The binder covers a patch of a CinA-like protein, from a bioreactor metagenome, where helices lie beside a strand. This surface mixes aromatic rings, charges of both signs and backbone groups available for hydrogen bonding.

Target sequence: METTVGQDLLNKKLSLALAESCTGGLITSRLTDIPGSSNYLCGSIVCYSNEVKIQQIGVDRDIIREHGAVSQETAIAMAIGIRQKFKTSIGVGVTGIAGPGGATSEKPVGLVYLAIDGPSGHQCYKHQFIGHRTEIKFRASQAALDMIRHYVHGLTLQEDI

Starting minibinder, 63 residues: DVSDEFWDFYQDFLERFGEDEDPYYYIYGPGFDLASVDNPELLAAYREFERRQDRLWRAWAAR

Folding the sequences together gives this model.
Amino acid sequence: METTVGQDLLNKKLSLALAESCTGGLITSRLTDIPGSSNYLCGSIVCYSNEVKIQQIGVDRDIIREHGAVSQETAIAMAIGIRQKFKTSIGVGVTGIAGPGGATSEKPVGLVYLAIDGPSGHQCYKHQFIGHRTEIKFRASQAALDMIRHYVHGLTLQEDI
Amino acid sequence: DVSDEFWDFYQDFLERFGEDEDPYYYIYGPGFDLASVDNPELLAAYREFERRQDRLWRAWAAR
């Protein structure tokens, strides 16, 4: 998946930045395992605390207050914020609950929001993953790579018009 | 190798059933229930996706 996502980004001349929370940098690490990823990958921020999301990514404090750090609204704000900060074609935001703690009655362990922002606007996907902490992180990283693939394949290239 | 097998399965899945049935967006989405899948071929393919995801995870965790 990593190789194909990288190839698609390079072929369409798209750059990427990521804001990772519950995945802890795993998506970025998997991409950088592939030689040549620096040709599309600008960088990423592991924004594990609410203050890092606010101060470094630019997530509105009121979004976190109203919806929580694990929410569609926060994930979208993370994707938009990292894209603007790094001036990339595409931004990805990932926030969720890998466990074993951090769950509430309304937000169980395995809940993850994946967001992407780019030339055709933003999308956000709500997932409920199974497994232990490290398995949830891995499954979320798989789904994030697929989200990038899907988004890039859906773009109408300006250069093709 | 397990990664290549998963990728081949996943690409074949999307070709056979289309992007609207993408297991990453469908079976892990809110309110999804495998028992509600009416198409027996699609149900079998979703169960195979789960088995291959679990194999991929175990291979990754063992490194």

Below, Met1, Thr4, Leu26, Arg30 and all residues numbered above 100 belong to the target; the others named belong to the three-helix binder. All structures and binding outcomes here are computed, not measured in the lab. Each round makes swaps in the working design, the best so far, and is judged against it.

## Round 1

We score E19D+Y24F+Y28K, and the predicted verdict is a loss. In the starting design, loop residue Glu19 forms a salt bridge with Arg149. On helix 2, Tyr24 lies against Gln142, Ala143 and Asp146, while Tyr28 meets Phe129 and hydrogen-bonds to Arg139. The variant cannot be placed reliably, so its contacts are unknown, though lysine near Arg139 could be repelled.

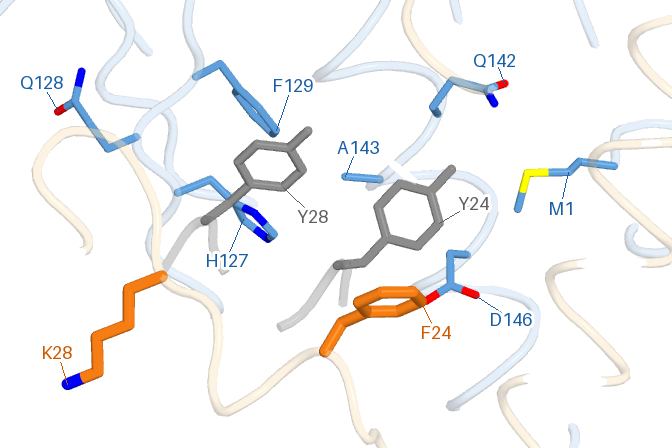
Y24F+Y28K overlaid on the earlier pose near target Phe129, Gln142 and Asp146, with old side chains gray, new ones orange and target residues blue. These views use one predicted model apiece and draw its polar contacts as dashes; the text follows the consensus of the predictions, so the two can differ.

## Round 2

Next comes Y10Q+Q11M+Y24E, a predicted regression from the working design. Tyr10 on helix 1 and Tyr24 both rest against Asp146, while Gln11 only grazes Arg149. No dependable binding geometry emerges. Removing two rings and bringing a negative charge toward Asp146 is a plausible cause.

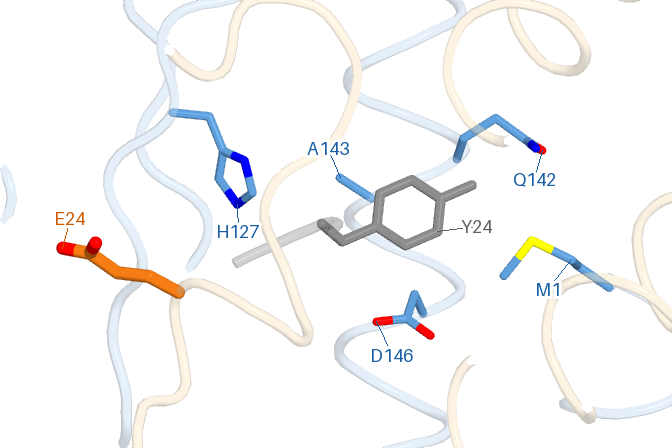
Y24E overlaid on the earlier pose, near target His127, Gln142 and Asp146.

## Round 3

The F6K+L14Q+E19D change seems to hurt predicted binding. Phe6 and Leu14 hardly reach the target, so their nonpolar side chains may instead support helix 1. Shortening Glu19 could strain its bridge to Arg149, but the variant's placement is too uncertain to tell.

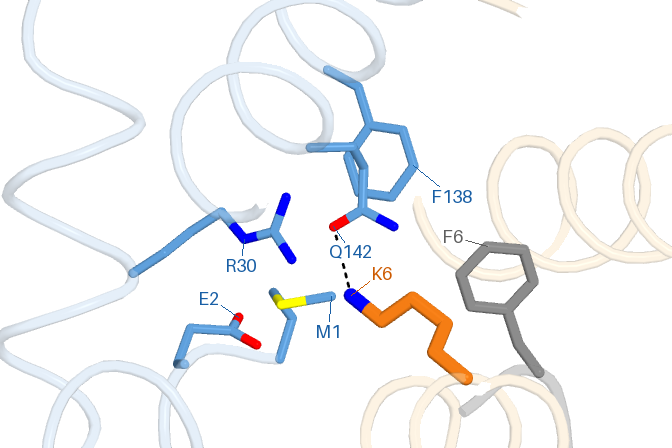
F6K with target Met1, Phe138 and Gln142.

## Round 4

The modelled grip of the D22N+Q53D+L56M variant tightens greatly. Loop residue Asp22 pairs with Arg149 but sits near the negative Asp146; neutral Asn22 gives up that pairing and hydrogen-bonds to Asp146. On helix 3, Asp53 forms a salt bridge with Arg139, which Gln53 only brushes, and Met56 takes over leucine's contact with Phe138.

Elsewhere, Tyr25 gains a hydrogen bond to His150 and Tyr10 loses one to Arg149. Better charge matching probably contributes, although no swap is tested alone. All three carry forward.

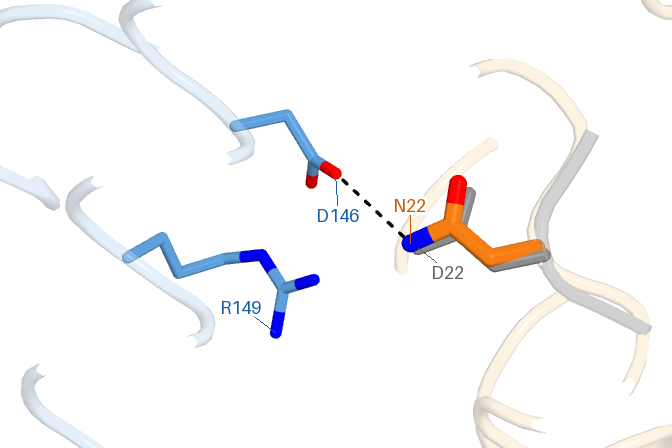
D22N with target Asp146 and Arg149.

## Round 5

With Y10E+Y25R+Y28N in place, predicted binding is far weaker than for the working design. Glu10 replaces a hydrogen bond to Asp146 with a like charge. Arg25, on helix 2, still reaches Tyr125 but loses the ring's contacts with His127 and His150. Asn28 keeps the backbone bond to Gln128 but not the hydrogen bond to Arg139. Repulsion and lost packing may both matter, as may the loss of Glu19's salt bridge.

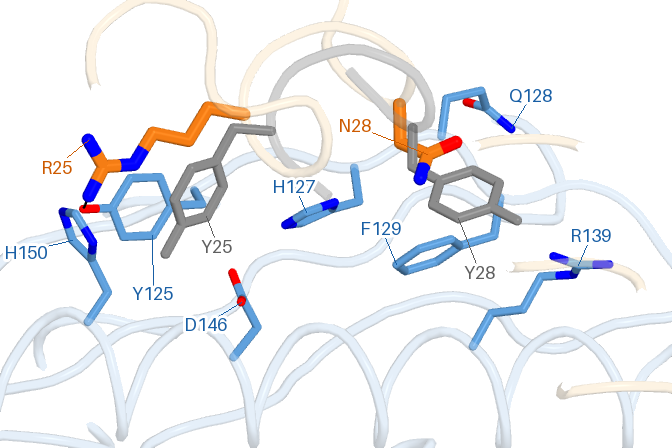
Y28N+Y25R with target Tyr125, Gln128, Arg139 and His150.

## Round 6

Scoring E19Q+Y24Q+D53L gives a large predicted loss. These swaps remove the acidic partners of Arg149 and Arg139, along with the ring over Ala143. The variant has no trustworthy pose, perhaps because several anchors go at once.

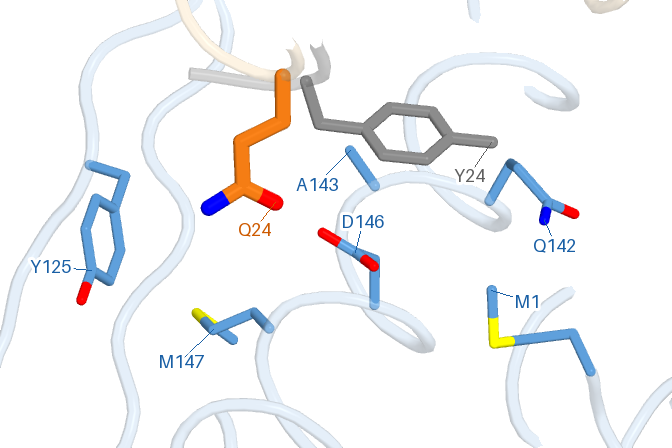
Y24Q with target Gln142, Ala143 and Asp146.

## Round 7

The entry Y24N+Y25T+Y28W is a steep computed regression. The three tyrosines of helix 2 span the target's strand and neighboring helix. Two shrink and one grows, which may spoil the fit, though the new contacts cannot be established.

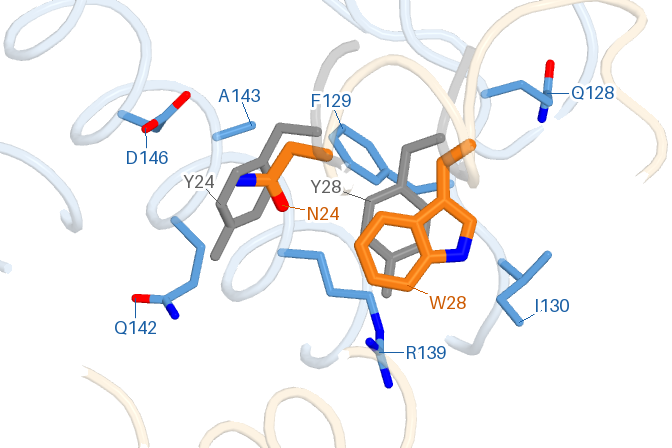
Y24N+Y28W overlaid on the earlier pose, near target Phe129, Arg139 and Gln142.

## Round 8

The Y24T+Y25K+D53E change seems to hurt badly in the prediction. Glu53 retains the charge that pairs with Arg139, but on a longer arm, and the rings against Ala143 and Tyr125 disappear. Without a credible pose, these effects remain conjecture.

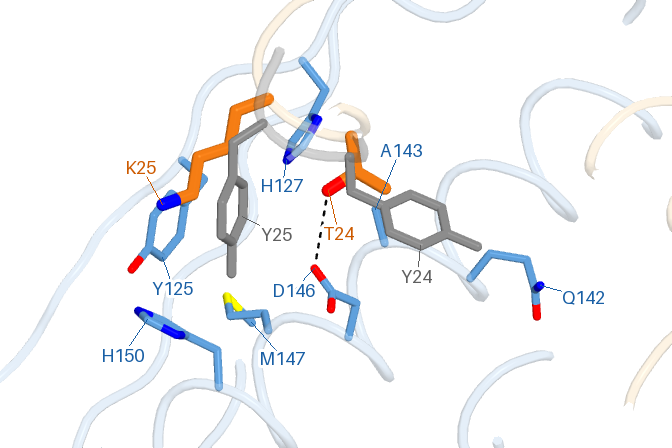
Y24T+Y25K with target Tyr125, Ala143 and His150.

## Round 9

The predicted grip of the Q11F+E50L variant tightens. Gln11 has no lasting target contact, whereas Phe11 settles against Met1 and Arg149. An aromatic ring suits both methionine's nonpolar chain and arginine's flat charged group. Trp7 also trades Thr4 for Gln142. Position 50, on helix 3, makes no steady contact either way, so Phe11 is the likelier contributor, though it is not isolated. Both swaps are kept.

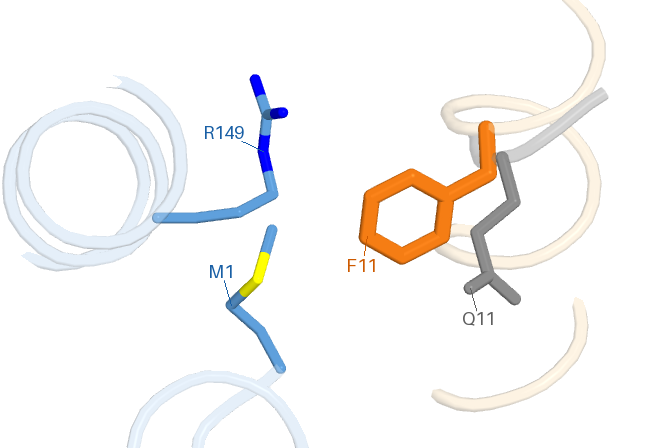
Q11F with target Met1 and Arg149.

## Round 10

With L14M+Y25V+D53N in place, binding is expected to be much weaker. Val25 still touches Tyr125 but loses the packing and hydrogen bond to His150. Asn53 exchanges the Arg139 salt bridge for a hydrogen bond to Gln142, and a new bridge from Asp54 to Arg139 apparently cannot make up the losses. Position 14 stays peripheral.

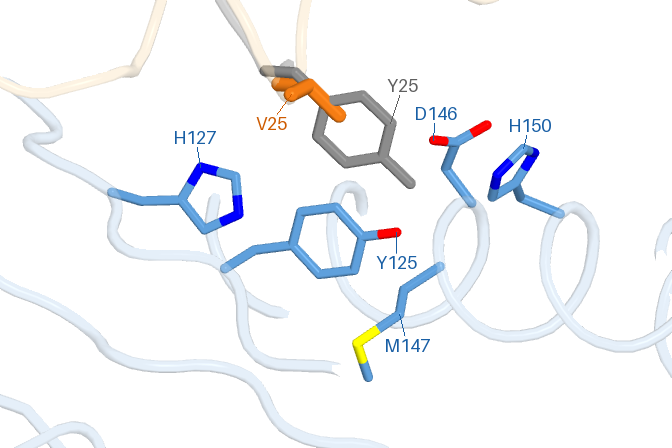
Y25V with target Tyr125, His127 and His150.

## Round 11

For Y28T+D53E+W60I, the computed verdict is a loss. Trp60 on helix 3 spreads across Leu26, Arg30 and Phe138, while Ile60 reaches only Phe138. Thr28 keeps the backbone bond to Gln128 and adds a hydrogen bond to His127, but lets go of Arg139. Since Glu53 preserves the salt bridge, lost aromatic surface is the more likely explanation.

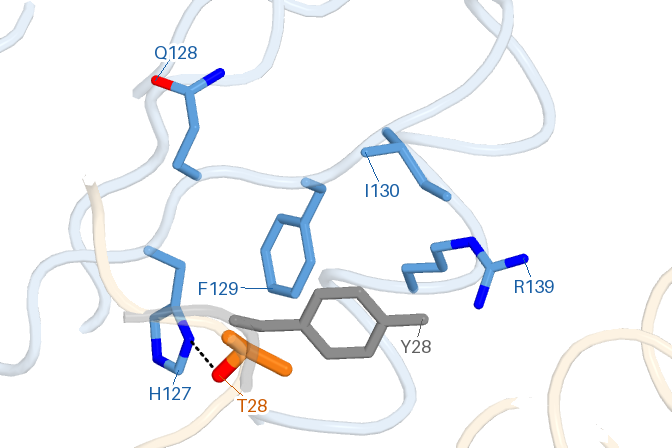
Y28T with target His127, Gln128, Phe129 and Arg139.

## Round 12

Next is Y24R+Y25E, a modelled regression from the working design. Arg24 keeps much of tyrosine's packing and forms a salt bridge with Asp146, but Asn22 loses its hydrogen bond to that residue. Glu25 holds Tyr125 and drops His150. The new charge pair seems not to repay what is lost.

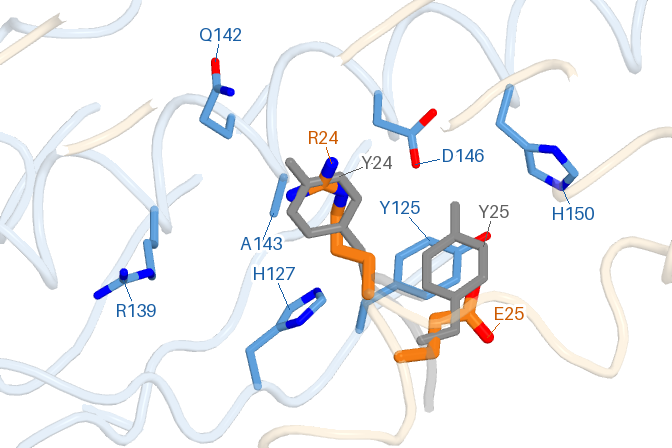
Y24R+Y25E with target Tyr125, Asp146 and His150.

## Round 13

The F11M+D53N+M56L change appears to hurt predicted binding severely. Met11 loses the ring's packing on Met1 and only skims Arg149, and Asn53 forfeits the salt bridge to Arg139. Leu56 still meets Phe138, which points suspicion toward the other two swaps.

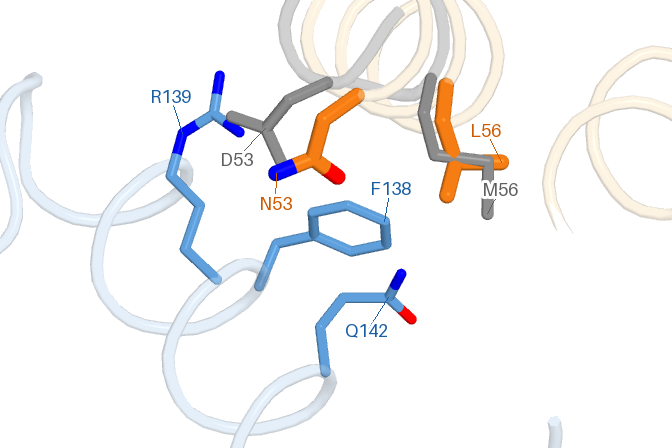
M56L+D53N with target Phe138, Arg139 and Gln142.

## Round 14

The computed grip of the F6I+L14A+Y24F variant loosens sharply. Phe6 and Leu14 are marginal at the interface, and Phe24 lacks only a hydroxyl, yet no reliable pose results. That hydroxyl may be needed for Tyr24's hydrogen bond to His127, or the smaller side chains may unsettle helix 1.

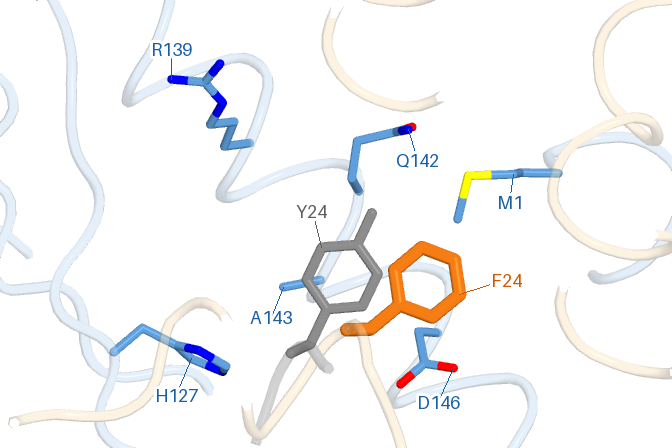
Y24F with target His127, Gln142, Ala143 and Asp146.

## Round 15

With L14W+E19Q+W60V in place, modelled binding is far weaker. Trp14 now reaches His150 and Gln19 hydrogen-bonds to it, but Tyr25 loses its hold there. Gln19 also lacks the salt bridge to Arg149, and Val60 keeps Phe138 while abandoning Leu26 and Arg30. The new contacts seem a poor exchange.

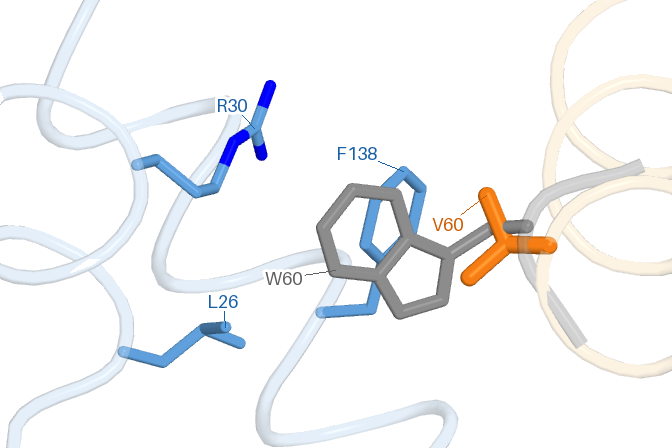
W60V with target Leu26, Arg30 and Phe138.

## Round 16

We score E21N+I27V, and the predicted verdict is a gain. Neither loop position 21 nor helix 2 position 27 steadily touches the target, before or after, so contacts do not explain the result. Both swaps join the working design.

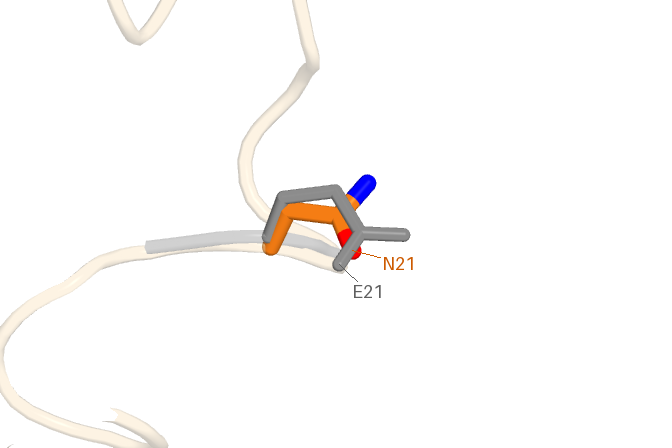
E21N, with no target residue near enough to draw.

## Round 17

The entry N22W+D53N is a major predicted regression. Asn22 hydrogen-bonds to Asp146, in a space that tryptophan may overcrowd, and Asn53 again removes the charge facing Arg139. The variant's position is too uncertain to check either idea.

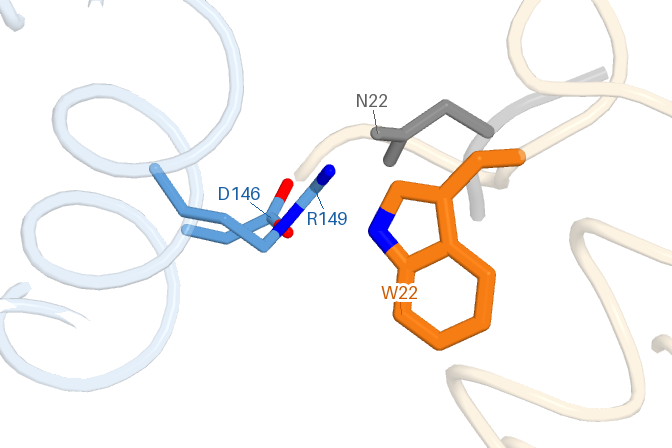
N22W overlaid on the earlier pose, near target Asp146 and Arg149.

## Round 18

The Y26V+E41D+L43R change seems to help predicted binding. Binder position 26 lies on helix 2, and 41 and 43 on helix 3. None has a stable target contact with either side chain, so the interface offers no explanation. All three swaps are kept.

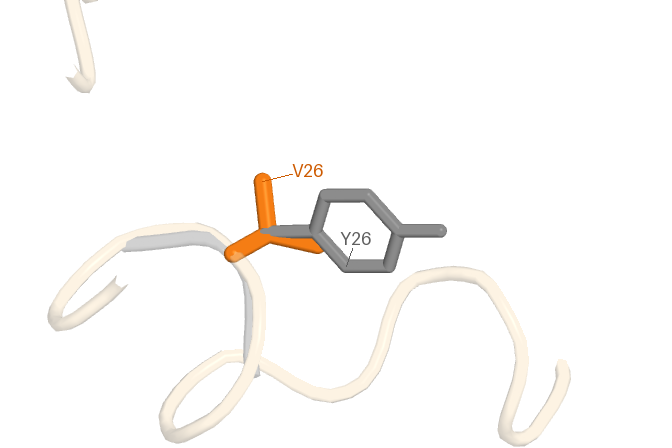
Y26V, with no target residue close enough to show.

## What this target wants

The best design comes from round 18 and is predicted to bind far better than the start. It carries Q11F+E21N+D22N+Y26V+I27V+E41D+L43R+E50L+Q53D+L56M.

Final sequence: DVSDEFWDFYFDFLERFGEDNNPYYVVYGPGFDLASVDNPDLRAAYREFLRRDDRMWRAWAAR

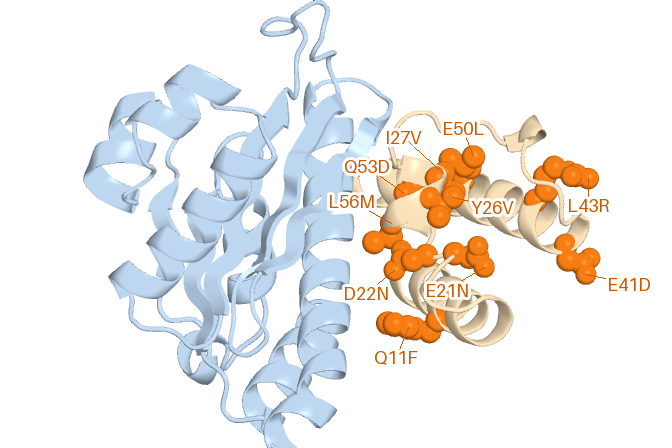
The final complex, with the target pale blue, the binder pale orange and side chains that differ from the start as orange spheres.

Because swaps always come in groups, preferences at single positions are inferences. The predictions favor a center of tyrosines, which combine packing with hydrogen bonding: Tyr24 against Gln142, Ala143 and Asp146, Tyr25 against Tyr125 and His150, and Tyr28 between the strand and Arg139. Large nonpolar side chains flank them, with Trp7 and Phe11 on Met1, and Met56, Trp57 and Trp60 around Phe138.

They also favor matched polar partners: acidic Glu19 for Arg149, acidic Asp53 for Arg139, and the neutral hydrogen-bond donors Tyr10 and Asn22 for Asp146. They disfavor negative charge beside Asp146, neutralizing position 19 or 53, replacing the central tyrosines and shrinking Trp60. Positions without steady target contacts are worth varying too, since some predicted gains arise there.